Mutating a nanobody against a cobalamin-binding domain from Ferroglobus

The target, a cobalamin B12-binding domain protein from Ferroglobus: MAEKKRRLRVLIAKTGLDGHDKAAKILALYLRNAGYEVLYTGLRRTIDEIVKTAIEEDVDVIGLSFYSGVHLPATQELMQKLKEANVEDIVVVVGGVIPKKDVKKLKEMGVAEVFPVGTRIDHVLDFFKKLEEEICHD

The starting binder, a nanobody of 114 residues: QVQLQESGGGLVQAGGSLRLSCAASGSLSSALSAGWYRQAPGKQREFVAISVGSHLKYAGSVKGRFTISRDNAKNTVYLQMNSLEPEDTAVYYCNVRYGRTRYWGQGTQVTVSA

The predicted pose of the binder on its target:
Amino acid sequence: MAEKKRRLRVLIAKTGLDGHDKAAKILALYLRNAGYEVLYTGLRRTIDEIVKTAIEEDVDVIGLSFYSGVHLPATQELMQKLKEANVEDIVVVVGGVIPKKDVKKLKEMGVAEVFPVGTRIDHVLDFFKKLEEEICHD
Amino acid sequence: QVQLQESGGGLVQAGGSLRLSCAASGSLSSALSAGWYRQAPGKQREFVAISVGSHLKYAGSVKGRFTISRDNAKNTVYLQMNSLEPEDTAVYYCNVRYGRTRYWGQGTQVTVSA
Repeated sequence: MAEKKRRLRVLIAKTGLDGHDKAAKILALYLRNAGYEVLYTGLRRTIDEIVKTAIEEDVDVIGLSFYSGVHLPATQELMQKLKEANVEDIVVVVGGVIPKKDVKKLKEMGVAEVFPVGTRIDHVLDFFKKLEEEICHD
Repeated sequence: QVQLQESGGGLVQAGGSLRLSCAASGSLSSALSAGWYRQAPGKQREFVAISVGSHLKYAGSVKGRFTISRDNAKNTVYLQMNSLEPEDTAVYYCNVRYGRTRYWGQGTQVTVSA
């Protein structure tokens, strides 16, 4: 009904030539089971396609999943494209094979949180729960 | 309709400080995001700072010098601007998002003299 409380809408995305999608699909399933609205792009989207989808679907969060080591340049491109589209209020998180040394670099770009492989799913879900409490209380 | 009113702009010498305020007619505790943009003469409007919940983002040119904050009790968003440079001269606009709708203020002029 029109009185339903708003839930986070999350776009889980993969870009580049990376063919590894199991972790992204599993995350999408966990988030859906927690009650969030979740979209998954599929493999090998360009950054432009990801931004277009995020705007058209009016998402609150973009989660980029990386397995192939292109996380720094791809994330930098994403942040620039979001700035060009005036949607800096979209929250970006990054996960996958992310070296510890790159976590700070990603956060300096404006990434809200980084979830390297091995991060407990409870920790990931706690982040989304806190974010929803902070921004979806209309 | 949400109305936004910026204040606190003015003329300041390089190295100085200003604090901008943006009073919102709607409850800021209900806002998804609140932020600041600026437009210098002859340039496009550019991002300065935004708060999305507890997550803060800053333009690279202002990191370490500017701080965004909110006072939900006063329905006011602030931009503390320190170590001002002539390149910071611009009209500063407040932006607040409620649900899927983004609102803009009318702007306040900041002029930084050498």

The site is largely acidic, with target D58, D60, E88 and D89 in loops and E134 in a helix, alongside the nonpolar V91, A112 and I135. The nanobody's CDR1 lies near target I135 and H137, while CDR2 reaches from target E88 to E134. CDR3 offers R97, R100 and R102 to the aspartates, and framework Y37 and F47 meet target E88. Positions are numbered sequentially along each chain, without an antibody numbering scheme.

All structures and effects on binding here are computed, being a prediction model's judgment of the interface and not measurements. Each round mutates the working design, the best nanobody so far.

1. With A31S and L32Y in CDR1, predicted affinity rises sharply. Binder A31 only grazed target H137, whereas serine hydrogen-bonds to its backbone and rests against I135 and H137. Binder S29 gives up its own bond to H137, and R97 gains bonds to the backbone of target D58 and V59. Y32 loses the leucine's contact with target I135 and only brushes E134. The contacts suggest a benefit from the serine, but the two mutations cannot be separated. Both enter the working design.

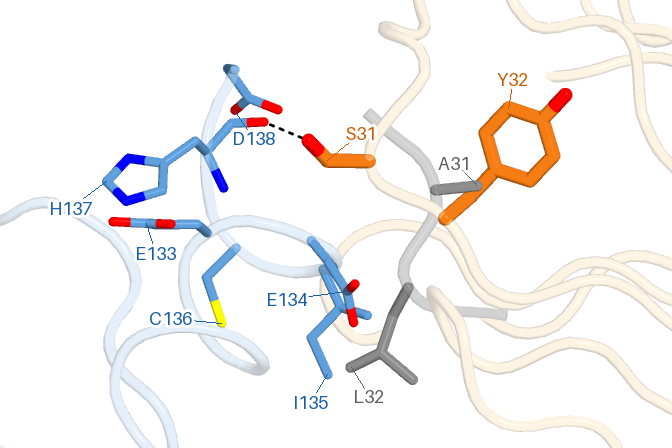
A31S and L32Y near target E134, I135 and H137, with the old binder laid onto the new pose, old side chains gray, new ones orange and target residues blue. Dashes in these pictures mark polar contacts in a single prediction; the description keeps to bonds found in a majority of the models.

2. S29T, I50L and S54G are strongly disfavored by the calculation. In CDR1, T29 still touches target D138 but lacks the hydrogen bond that S29 now makes there. In CDR2, G54 keeps the backbone bond to target E134 and loses the side-chain bond, while L50 meets target E88 and D89 as isoleucine did. The lost hydrogen bonds may explain the drop, and the working design is unchanged.

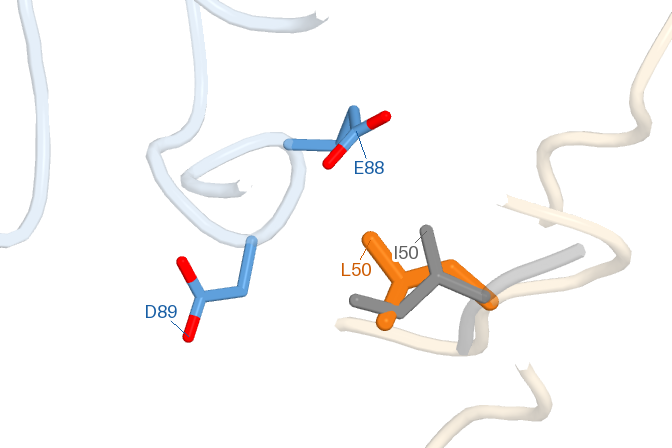
I50L beside target E88 and D89.

3. S30R, S31A and R100S make the nanobody more likely to bind, by the model. R30 forms a salt bridge with target D138, while A31 gives up the serine's bond to H137. In CDR3, R100 had paired with target D60 but lay near the like charges of R6 and R9; serine makes no lasting contact. The pose shifts, and binder Y32 now hydrogen-bonds to target D60 and lies against D89 and I135. The new salt bridge, reduced repulsion and reseated tyrosine could each contribute. All three mutations are carried forward.

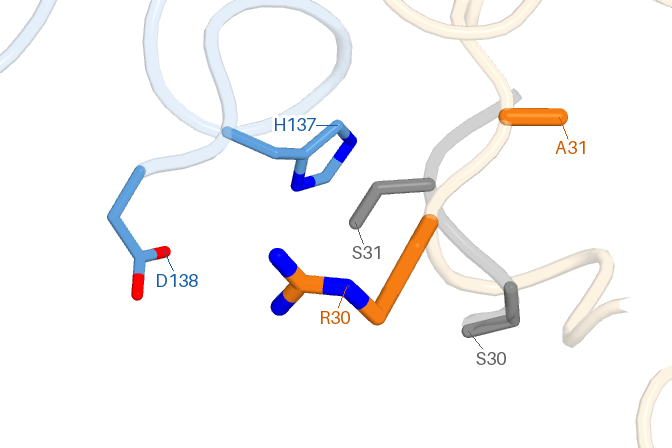
S30R and S31A near target H137 and D138, with the old binder laid onto the new pose.

4. S29Y and A31V bring a large predicted loss. Both old residues were at the fringe of the interface near target H137, and the larger replacements add little: Y29 finds no steady partner and V31 only skims H137. Elsewhere, binder Y32 loses its bond to target D60, and framework K63 its bond to the backbone of target E108, although R97 gains a salt bridge with D60. Added bulk may unsettle CDR1. Neither mutation is kept.

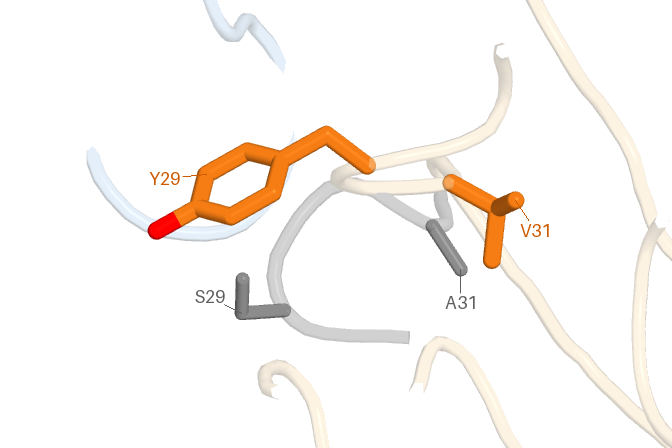
S29Y and A31V, with no target residue close enough to be drawn.

5. The variant with H55I, R97F and R102Y is far inferior by the score. Binder H55 had bonded to the backbone of target G110 and touched A112, and both arginines had formed salt bridges with target D89. The model cannot place the variant reliably, so its contacts are unknown. Aromatic rings cannot balance an aspartate's charge, which makes the CDR3 changes plausible causes. The working design stands.

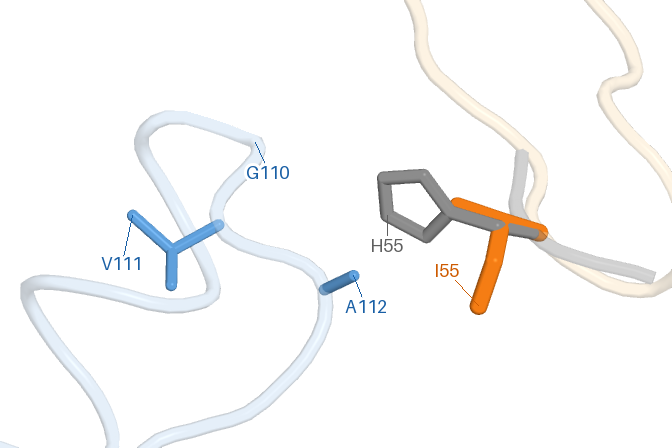
H55I near target G110, V111 and A112, with the variant laid onto the earlier design's pose.

6. Predicted affinity falls steeply with R30S and Y32W. S30 forfeits the salt bridge to target D138. In a shifted pose, the tryptophan reaches the nonpolar target residues L8, V91, L131 and I135 and bonds to the backbone of D89, but the tyrosine's hydrogen bond to D60 is gone. Binder K63 also releases target E108. Broader nonpolar contact apparently does not repay these polar losses, and the pair is discarded.

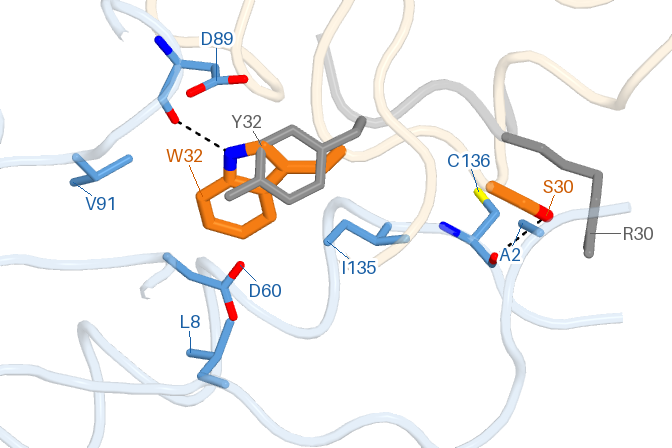
R30S and Y32W, with target L8, D60, D89, V91 and I135.

7. R30T and S54H leave the nanobody less likely to bind, by the model. H54 preserves the serine's hydrogen bonding to target E134 and adds contact with that residue. T30, however, is uncharged and only grazes target H137, where arginine had paired with D138. The missing salt bridge is the likelier cause, though it is not tested alone. The working design retains R30 and S54.

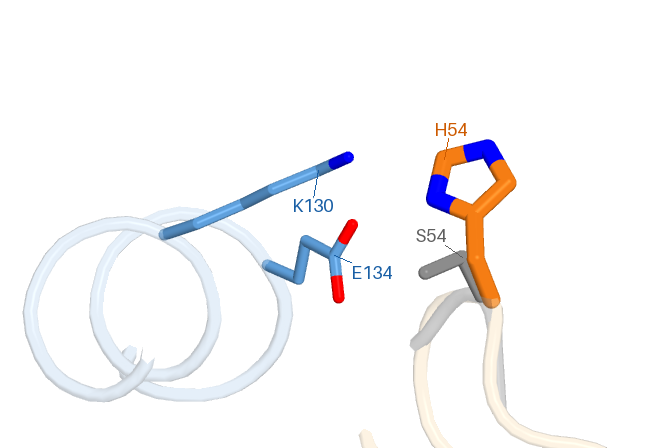
S54H beside target K130 and E134.

8. The calculation heavily disfavors Y32N with R97S. Binder Y32 had spanned target D60, D89 and I135, and R97 had paired with D89 despite the nearby positive charge of target R6. No dependable arrangement emerges for the variant. Both replacements are short and neutral, so they probably cannot supply the reach or charge that this acidic patch invites. Neither is adopted.

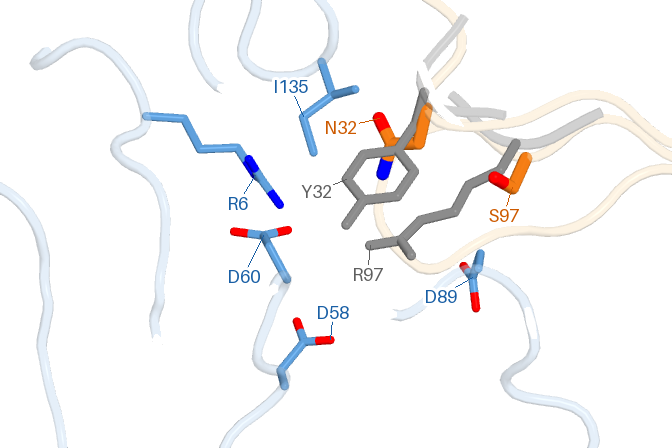
Y32N and R97S near target R6, D60, D89 and I135.

9. G53K and S54N in CDR2 produce a large predicted loss. Binder G53 lay lightly against target E134 and I135, and S54 hydrogen-bonded to E134. The variant's position is too uncertain for contacts to be read. Lysine might seem suited to a neighboring glutamate, but the loop may need glycine's small size or backbone freedom here. The working design stays as it is.

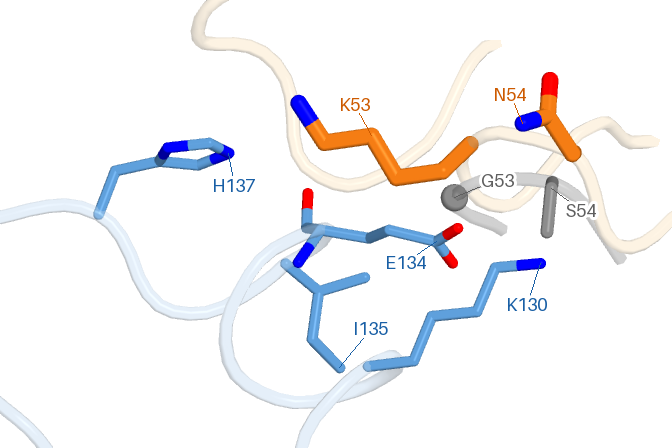
G53K and S54N near target K130, E134 and I135, with the variant laid onto the earlier design's pose.

10. With G53I, K57N and R97N, the nanobody is much less likely to bind, by the model. Binder K57 had donated hydrogen bonds to the backbone of target E88 and I90, and R97 had paired with D89. Asparagine is shorter than either and uncharged, while isoleucine adds bulk at position 53. The model finds no convincing placement, and any of the three could be responsible. All are dropped.

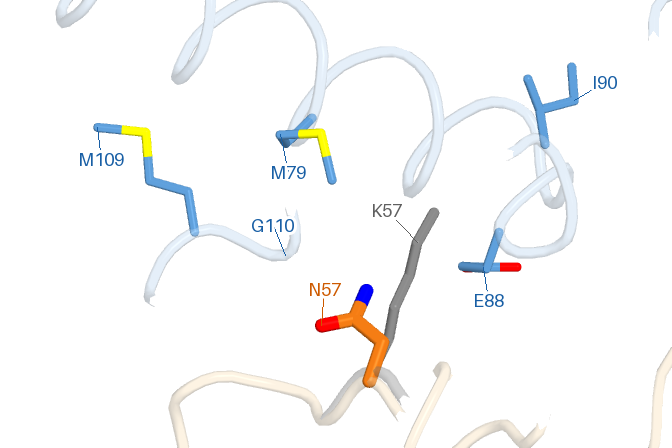
K57N near target E88, I90 and G110, with the variant laid onto the earlier design's pose.

11. Y32R, S33E and V52G send predicted affinity far down. They remove the ring that met target D60, D89 and I135, and the CDR2 valine that lay against target D89 and V91. They also put a negative charge where binder S33 had brushed D89. Lost packing and repulsion are reasonable suspects, but no trustworthy complex is available to check them. The working design is unaltered.

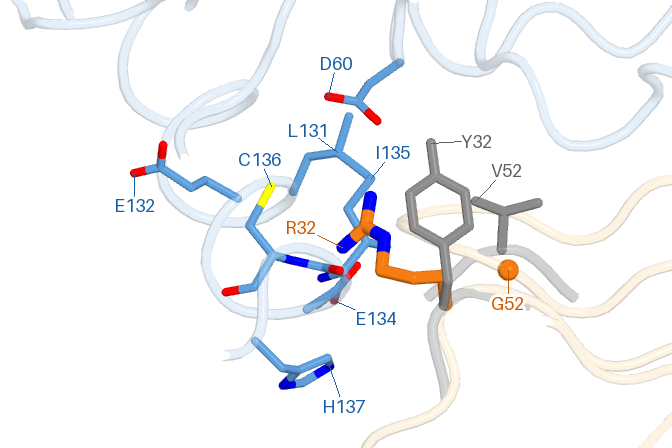
Y32R and V52G near target D60, E134 and I135, with the variant laid onto the earlier design's pose.

12. S29P, Y32M and G53K together are far inferior by the score. Binder S29 and G53 had only marginal contacts, with target H137 and with E134 and I135 respectively. Proline restricts the backbone, lysine may crowd CDR2, and methionine lacks the hydroxyl that tyrosine offered target D60. These explanations remain conjecture, since the model again settles on no reliable pose. The mutations are set aside.

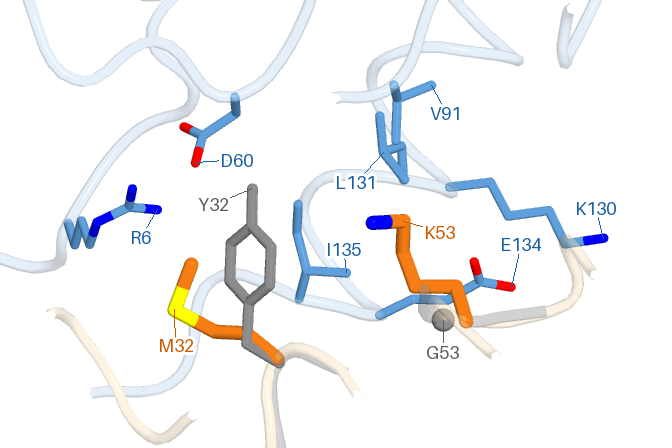
Y32M and G53K near target D60, E134 and I135, with the variant laid onto the earlier design's pose.

13. Y32S and S54D are disfavored by the calculation. S32 still touches target I135 but no longer reaches D60 or D89. D54 keeps the backbone bond to target E134, yet replaces the serine's side-chain bond with a like charge beside the glutamate. Framework Y37 and K63 also lose their bonds to target E88 and E108. Either mutation could account for the decline, and neither is retained.

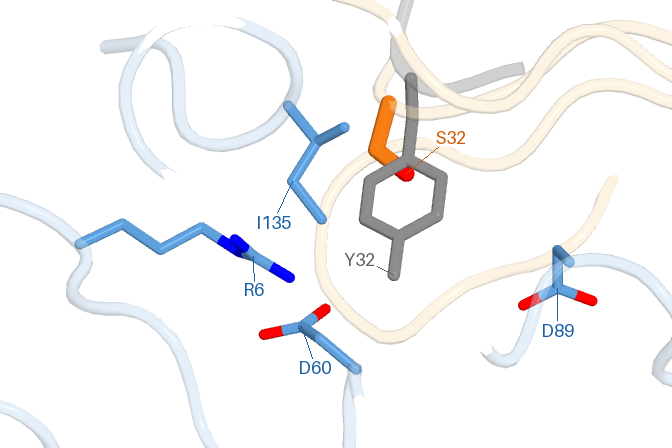
Y32S near target R6, D60, D89 and I135.

14. Predicted affinity falls with Y32H and R102P. The smaller ring of H32 keeps contact with target I135 but loses D60 and D89. In CDR3, proline abandons the arginine's salt bridge to target D89 and finds no other partner. Both changes withdraw from the same acidic patch, which probably explains the result. The working design keeps Y32 and R102.

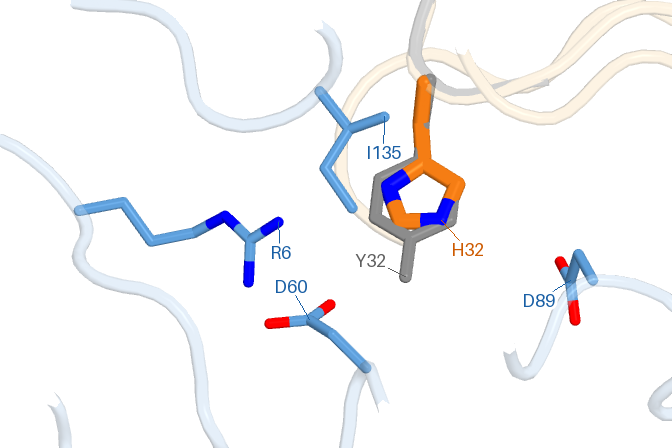
Y32H near target R6, D60, D89 and I135.

15. A31S and H55V yield a predicted gain. S31 only brushes target E134 and H137, as alanine did. V55 loses the histidine's bond to the backbone of target G110 but remains against A112, and binder V52 gains contact with target I135. A compact nonpolar residue may seat CDR2 better, although the contacts do not clearly explain the gain or assign it to one mutation. Both join the working design.

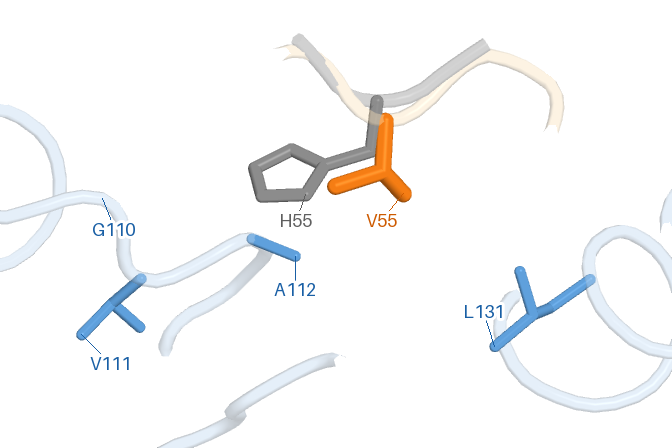
H55V beside target G110, V111, A112 and L131.

16. I50Y and V52R are strongly disfavored by the calculation. Binder I50 had rested against target D89, and V52 against D89, V91 and I135. The model cannot dock the variant with confidence. Both replacements are much larger, and arginine brings charge to a partly nonpolar spot, so crowding or charge burial may outweigh any attraction to D89. Neither is carried forward.

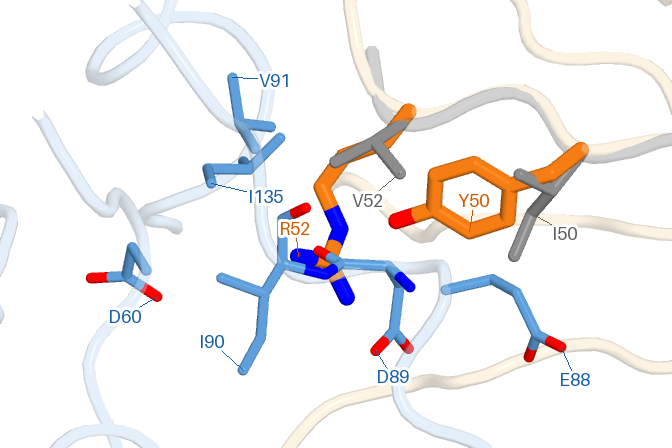
I50Y and V52R near target E88, D89, V91 and I135, with the variant laid onto the earlier design's pose.

The best design overall comes from round 15 and differs from the start by S30R, A31S, L32Y, H55V and R100S. Its interface is modelled with confidence, and its predicted binding is far better than the starting nanobody's.

The final sequence: QVQLQESGGGLVQAGGSLRLSCAASGSLSRSYSAGWYRQAPGKQREFVAISVGSVLKYAGSVKGRFTISRDNAKNTVYLQMNSLEPEDTAVYYCNVRYGSTRYWGQGTQVTVSA

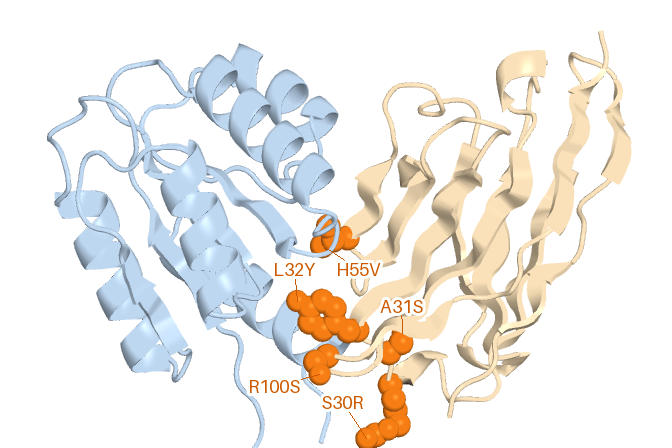
The whole final complex, with the target pale blue, the binder pale orange and side chains that differ from the start as orange spheres.

The predictions favor a binder that surrounds target D89 with positive charges and hydrogen-bond donors, supplied here by R97, R102 and S33. They favor tyrosine at binder position 32, whose ring meets target I135 while its hydroxyl reaches D60. Compact nonpolar residues at binder positions 50, 52 and 55 suit the surface formed by target D89, V91, I135 and A112. Around these, binder S54 bonds to target E134, Y37 and F47 engage E88, and K57 and K63 reach the target backbone. Arginine at binder position 30 also appears helpful, though its salt bridge to target D138 is not among the final model's contacts.

The calculations weigh against replacing binder Y32, removing the arginines at 97 and 102, enlarging positions 50, 52 or 53, and placing acids beside target D89 or E134. Positive charge seems less welcome at binder position 100, near target R6 and R9. Every round changes several residues together, so these preferences are inferences from combinations.